The target was a DNA-binding response regulator from Fibrobacter.

Target sequence: MFTALIADDEPLARVRMRSLLEAYSSEIEILGEASSGAQTIQKIHELDPDIVFLDIQMPDMDAFEVLKSLNEDDIPLIVFTTAYDNFALRAYEENVVDYLLKPIDPERLQATMGKLRKRMPHEEGLGVPADFSWDKFKELMSSSGLYMQRLQVKQSDRILLVNMDEVIRFQSEEKYTTAYTTTSQYIIDLTLVELEKRLDPRQFVRVHRAHLVAIDYIAEIRKNDAGRLCIVLRDKNRTQITVSRNFVKTVKSL

Starting minibinder sequence: MSKKERIRIKYGYRFYKFAPRLIPLLLIYLASGGKDEEAAQKILNILGSPRFQLAFRYVERHQ

Modelled complex:
Amino acid sequence: MFTALIADDEPLARVRMRSLLEAYSSEIEILGEASSGAQTIQKIHELDPDIVFLDIQMPDMDAFEVLKSLNEDDIPLIVFTTAYDNFALRAYEENVVDYLLKPIDPERLQATMGKLRKRMPHEEGLGVPADFSWDKFKELMSSSGLYMQRLQVKQSDRILLVNMDEVIRFQSEEKYTTAYTTTSQYIIDLTLVELEKRLDPRQFVRVHRAHLVAIDYIAEIRKNDAGRLCIVLRDKNRTQITVSRNFVKTVKSL
Amino acid sequence: MSKKERIRIKYGYRFYKFAPRLIPLLLIYLASGGKDEEAAQKILNILGSPRFQLAFRYVERHQ
């Protein structure tokens, strides 16, 4: 069963698409809906859908602006929907599978579903390279030196070298980032975005737009009284951080 | 097909599409003695992808 998001600013359009997709309920699970381009981007990150049925024209941004806001590697399979047949299919994104003219014709949707099935992964299509070695891959990743092993903390007359194993979390402030270690805290010049690119994702995980956390220092993952996902750290104060919606799936995958 | 099998296929397929792109870049970067900034940036962009991170974590855990 493959997963889908329905993105359209018109509630009746979303109801119609959901109704049409009921014929394919053994193949597609609808994970949610989005009513704007901004919400579409948010839900793609939150839900990690396989397919997005994406309205080309939404009030806040068009569908092409939505796709440009995403990293190329993060774009799901896309089926555009449109009220206008004079939108020529512009050559594009490798991930765009088809266009559907509204009101959506069930026979056209059936053809689109056929294209989607061909693009979806299958057991025979896993494509493990015959000479692939997991151990060699991990060794290449480790020996590349691209992941920071030590945090350089600039002070007035020296540079401190802090072992990454001692770092509990990073917190974004307005103009700087605070690194919290087992013994102290330091102000650093790197943003959380820059840190995510340079830190091992097996060691650190983003849990909030303002918080990047060492996985080994997560003591608990639980829900708070409001039903929000939270983590509790194994630091002296048992620091609690609410997991923002964009990062719930990442935290649950730990 | 069960939900568990679909998840395995999804993340396996995703990972094995990323890994063949990543291995040559790592080899080029290492051969440059860590000086090929273009290769470094391409590697870091792949490693920073949430979709790669989810797939990598899943596959590693199920080795």

All structures and binding effects described here were predicted by computation, and none was measured.

## Design 1: Pro50

Changing the binder's proline 50 to arginine was predicted to strengthen binding. At the start of helix 3, proline had only grazed target Asp74. Arginine lay against target His45 and Phe247 and hydrogen-bonded to the backbone of Asn246, while its own backbone bonded to Asp74. Proline lacks both a long side chain and a backbone amide hydrogen, so either feature may have contributed. Arg50 entered the baseline.

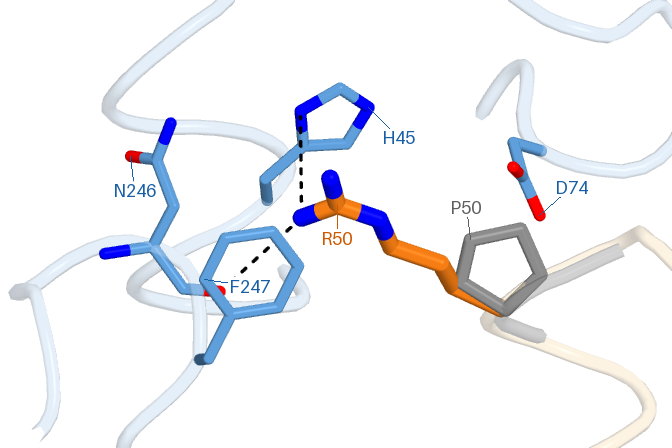
Proline 50 to arginine, with the old side chain in gray, the new one in orange, and target His45, Asp74, Asn246 and Phe247 in blue. In every panel, a dashed line is a polar contact in that particular model; only those that persist from model to model count as bonds in the text.

## Design 2: Tyr11

The substitution of tyrosine 11 to histidine left the score about level with the baseline. This helix 1 tyrosine had brushed target Asp48 and Lys249, and histidine made no lasting contact. The larger ring apparently had little to contribute. Tyr11 stayed.

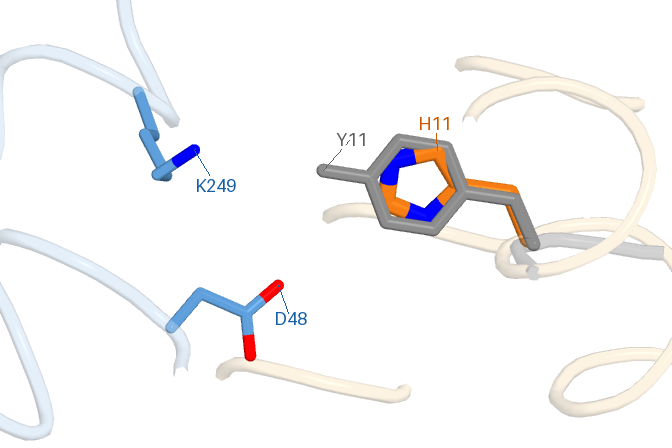
Tyrosine 11 to histidine, beside target Asp48 and Lys249.

## Design 3: Pro20

Proline 20 to lysine was superior by the score. Neither residue held a steady contact with the target, but nearby in helix 1, binder Ala19 settled against target Phe132 and Phe137, and binder Tyr16 reached target Pro129. Some contacts earlier in the helix were lost, including the salt bridge from binder Arg8 to target Glu123. Proline interrupts helical hydrogen bonding, so its removal plausibly helped the helix fit the target's aromatic surface. Lys20 was carried forward.

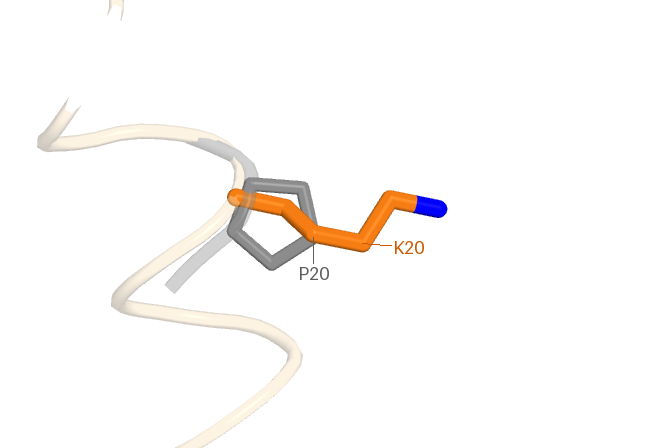
Proline 20 to lysine, with no target residue close enough to be drawn.

## Design 4: Phe18

Predicted binding weakened with phenylalanine 18 to tyrosine. Both rings rested on target Asp73, and tyrosine added a hydrogen bond to that residue's backbone. However, the neighboring binder Ala19 came away from target Phe132 and Phe137. Accommodating the hydroxyl may have shifted helix 1, costing more in nonpolar packing than the new bond returned. The baseline kept Phe18.

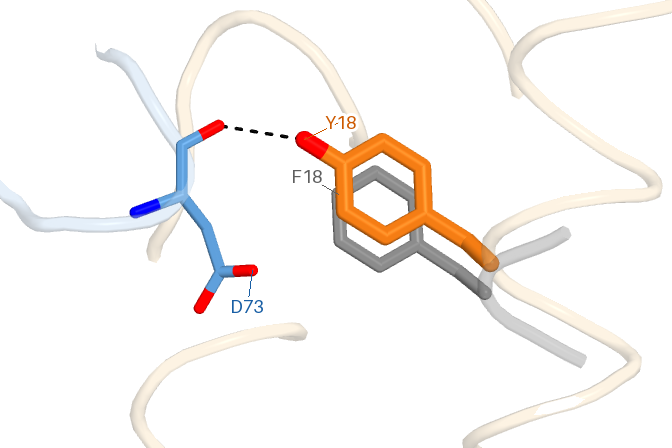
Phenylalanine 18 to tyrosine, next to target Asp73.

## Design 5: Phe18

Phenylalanine 18 to valine scored as far inferior to the baseline. Valine kept no steady hold on target Asp73, and binder Ala19 lost target Phe137. A short, beta-branched side chain has less reach and suits a helix less well. Together with the tyrosine result, this suggested a preference for a large side chain without a polar tip. Valine was set aside.

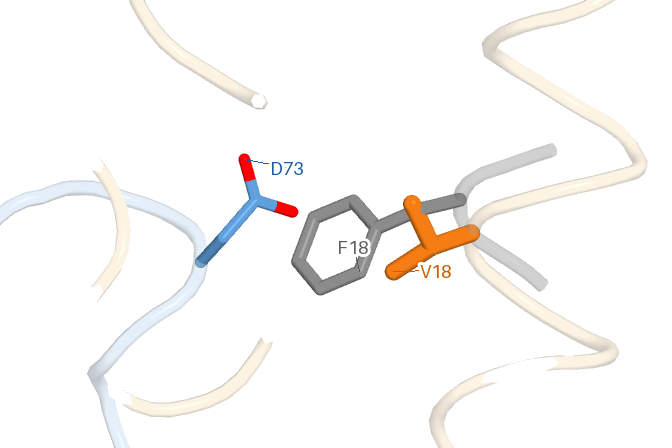
Phenylalanine 18 to valine, shown with target Asp73.

## Design 6: Leu30

Shortening leucine 30 to valine was predicted to weaken binding. Near the end of helix 1, leucine had spanned target Ser143 and Ser144, whereas valine reached only Ser144. Binder Ala19 also parted from target Phe132 and Phe137. The cost may have come from reduced reach or from the effect of beta-branching on the helix. Leu30 was retained.

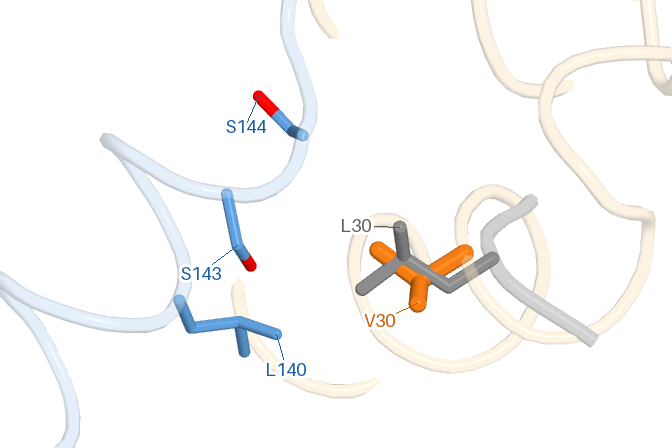
Leucine 30 to valine, near target Leu140, Ser143 and Ser144.

## Design 7: Lys10

With lysine 10 changed to histidine, binding was predicted to weaken greatly. From helix 1, lysine had formed salt bridges with target Asp48 and Asp50 and a hydrogen bond to the Asp48 backbone. Histidine managed only a hydrogen bond to Asp50. Being shorter and mostly neutral, it was probably a poor partner for this acidic loop, and a new salt bridge from binder Arg14 to target Asp50 did not compensate. Lys10 remained.

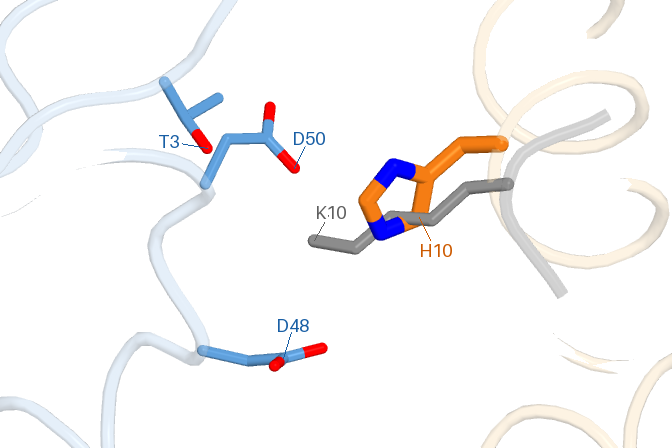
Lysine 10 to histidine, with target Thr3, Asp48 and Asp50.

## Design 8: Tyr13

Enlarging tyrosine 13 to tryptophan made no clear difference to the score. Either ring lay against Pro121 and Leu126 in a target loop. The indole found no additional partner, suggesting that tyrosine already covered the available surface. The baseline was unchanged.

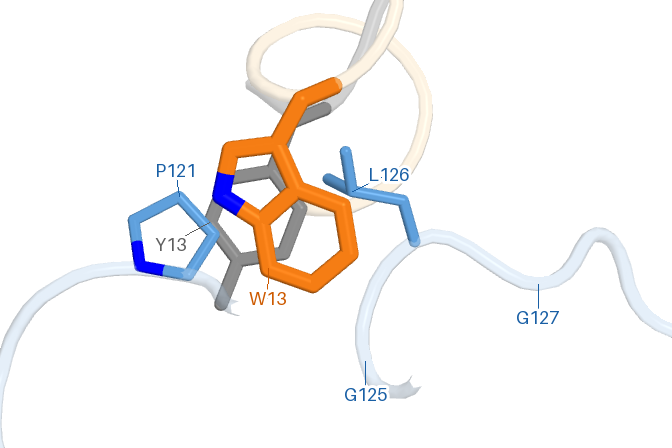
Tyrosine 13 to tryptophan, alongside target Pro121, Gly125, Leu126 and Gly127.

## Design 9: Val59

Valine 59 to leucine was inferior by the score. Both side chains met target Trp134 from helix 3, so the local contact did not explain the result. Elsewhere, binder Ala19 lost target Phe132 and Phe137, and binder Leu30 lost target Ser143. The extra bulk may have altered how the binder sat. Val59 was kept.

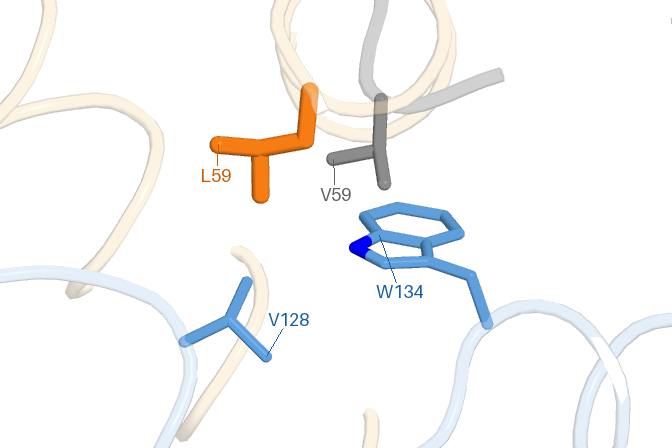
Valine 59 to leucine, near target Val128 and Trp134.

## Design 10: Ile46

The design changing isoleucine 46 to glutamate was far inferior by the score. Isoleucine, in helix 2, had made only marginal contact with target Asp73. The variant could not be placed reliably on the target, leaving its contacts unknown. Repulsion from target Asp73 and its acidic neighbors was one possible cause, and disruption of the binder's own hydrophobic packing was another. The substitution was dropped.

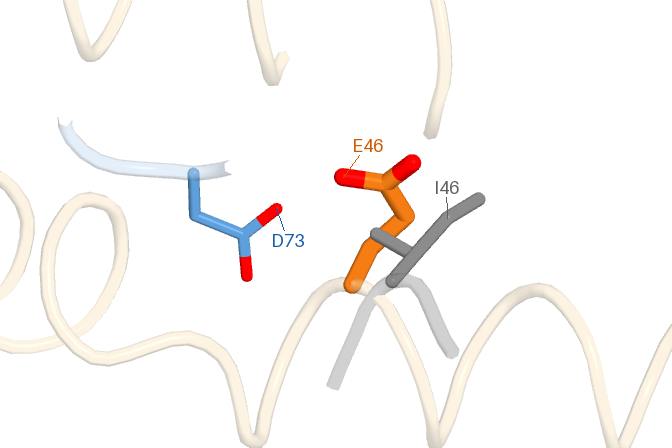
Isoleucine 46 to glutamate, shown with target Asp73.

## Design 11: Tyr16

Binding was predicted to weaken on changing tyrosine 16 to serine. The ring had rested on target Pro129, while serine instead hydrogen-bonded to the backbone of target Gly127. Packing thinned along helix 1, as binder Tyr13, Phe15 and Ala19 lost target Leu126, Phe137 and Phe132, respectively. A small polar group seemed unable to replace a broad ring on this largely nonpolar loop. Tyr16 stayed.

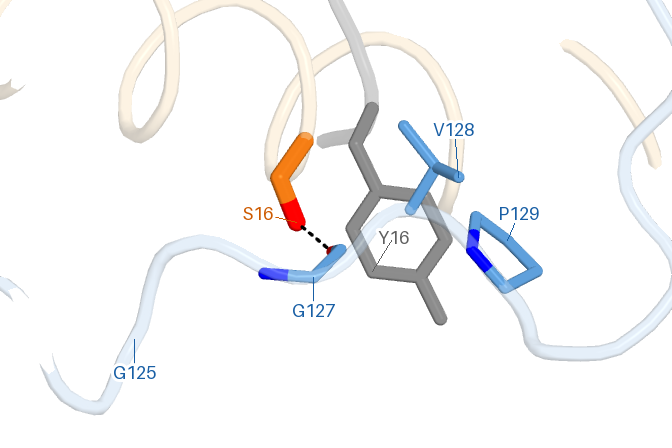
Tyrosine 16 to serine, beside target Gly125, Gly127, Val128 and Pro129.

## Design 12: Ala19

Alanine 19 to glycine gave an inferior score. The alanine methyl had fitted against target Phe132 and Phe137, but glycine merely skimmed Phe132. Binder Phe15 and Ile23, a turn away on either side, also lost target Phe137. Removing the methyl probably left a gap and made helix 1 more flexible. Ala19 was retained.

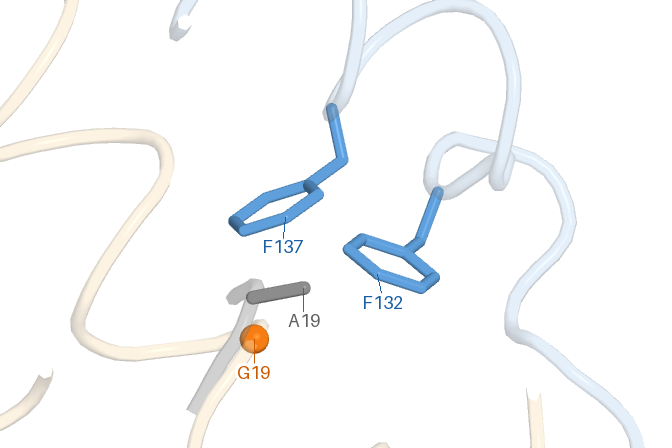
Alanine 19 to glycine, with target Phe132 and Phe137.

## Design 13: Leu47

Leucine 47 to asparagine was predicted to strengthen binding. Leucine, in helix 2, had leaned on target Met141 and Tyr147. Asparagine gave up Met141 but stayed against Tyr147, hydrogen-bonding to it and to the backbone of target Glu196, Lys197 and Leu199. An amide can both donate and accept hydrogen bonds, which likely suited these polar groups better than a hydrocarbon did. Although binder Leu30 lost target Ser143 and Ser144, this design became the baseline.

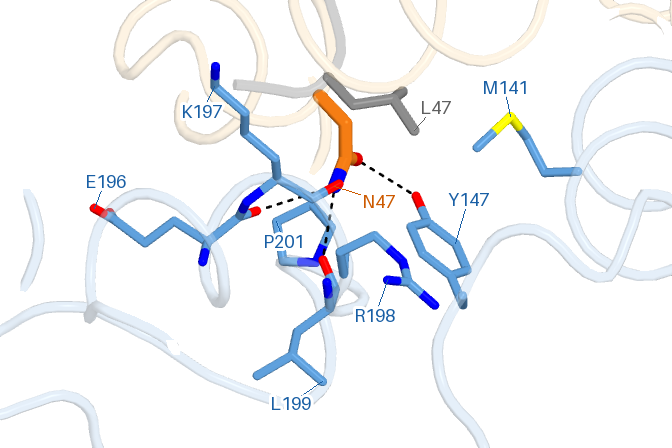
Leucine 47 to asparagine, among target Met141, Tyr147, Glu196, Lys197 and Leu199.

## Design 14: Arg21

Predicted binding was essentially unchanged by arginine 21 to glycine. The substitution removed a salt bridge from helix 1 to target Asp73 and put no contact in its place. That pair apparently contributed little, as can happen when water competes for both charges. Arg21 remained in the baseline.

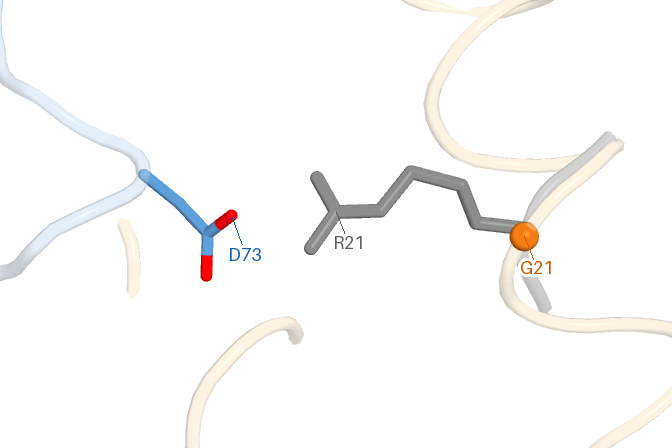
Arginine 21 to glycine, near target Asp73.

## Design 15: Gly12

By the score, glycine 12 to phenylalanine was superior. Glycine had grazed target Val128, and the ring only brushed target Leu126, so direct contacts explained little. Binder Tyr16 gained packing against target Leu126, while binder Ala19 lost target Phe132 and binder Tyr29 lost target Ser144. Replacing glycine may have steadied helix 1 or helped position Tyr16. Phe12 was carried forward.

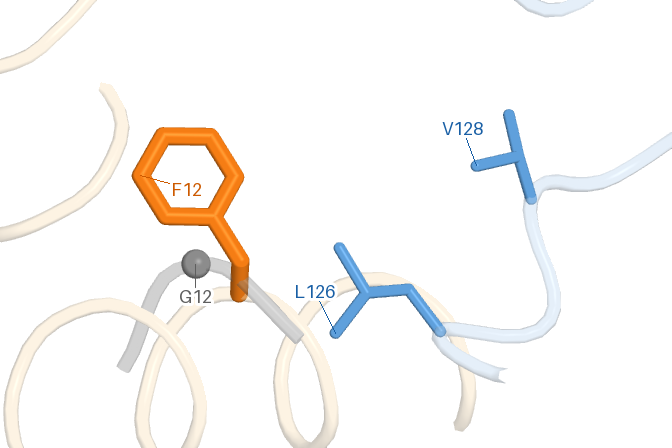
Glycine 12 to phenylalanine, beside target Leu126 and Val128.

## Design 16: Arg57

Arginine 57 to valine scored on a par with the baseline. From helix 3, arginine had hydrogen-bonded to the backbone of target Pro201 and Phe204 and lain along Pro201 and Val205. Valine kept only the Pro201 packing, suggesting that the other interactions brought little net benefit. The substitution was not adopted.

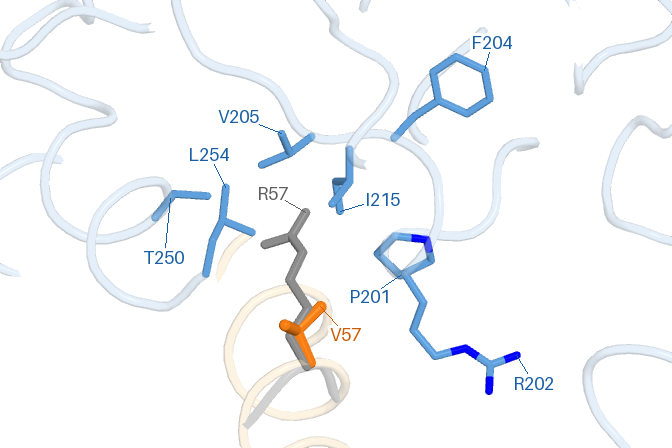
Arginine 57 to valine, with target residues including Pro201, Phe204 and Val205.

## Design 17: Arg50

Changing arginine 50 to phenylalanine left predicted binding about the same. The ring gave up target Asn246 and Phe247 and lay against target Ile44, His45, Asp48 and Asp74. Both residues touched His45 and bonded to Asp74 through their own backbone. These shared features, more than positive charge, may have explained the earlier gain over proline. Arg50 stayed.

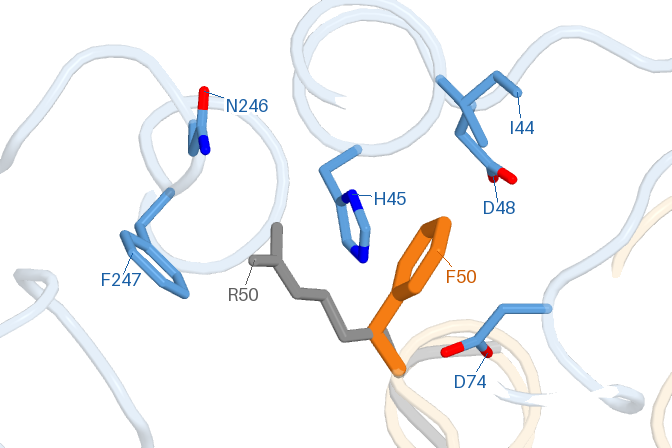
Arginine 50 to phenylalanine, among target Ile44, His45, Asp48, Asp74, Asn246 and Phe247.

## Final design and target preferences

The best design combined proline 50 to arginine, proline 20 to lysine, leucine 47 to asparagine and glycine 12 to phenylalanine. It was far superior to the start by the score, and its interface was predicted with confidence.

Final sequence: MSKKERIRIKYFYRFYKFAKRLIPLLLIYLASGGKDEEAAQKILNINGSRRFQLAFRYVERHQ

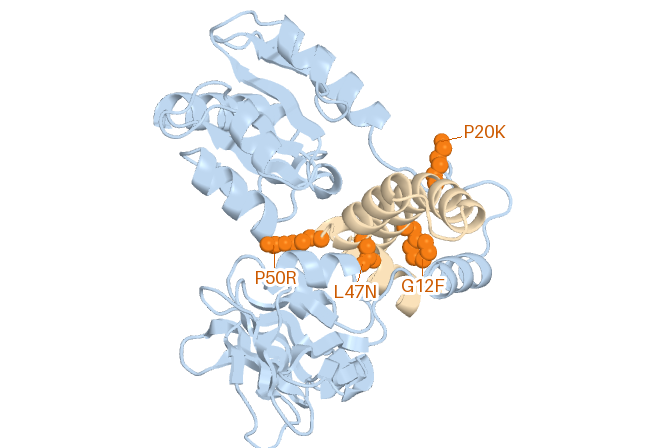
The final complex, with the target in pale blue, the binder in pale orange and side chains that differ from the start as orange spheres.

Along binder helix 1, the predictions favored a long, positive side chain at position 10 for target Asp48 and Asp50, an aromatic ring at 16 for the loop around target Pro129, and phenylalanine at 18 against target Asp73. They preferred alanine to glycine at 19, facing target Phe137. Binder Phe15, Leu22, Ile23 and Leu26 covered the surrounding hydrophobic surface, though these were never varied.

In the other helices, the predictions favored a small amide at binder position 47 for target Tyr147 and the nearby backbone, and a residue at 50 able to bond through its backbone to target Asp74. Binder positions 11, 13, 21 and 57 tolerated the substitutions tried.

The predictions disfavored proline at binder positions 20 and 50, glycine at 12 and 19, glutamate at 46, valine at 30 and leucine at 59. They also disfavored gaining a hydrogen bond at the expense of helix 1 packing, as with serine at 16 or tyrosine at 18.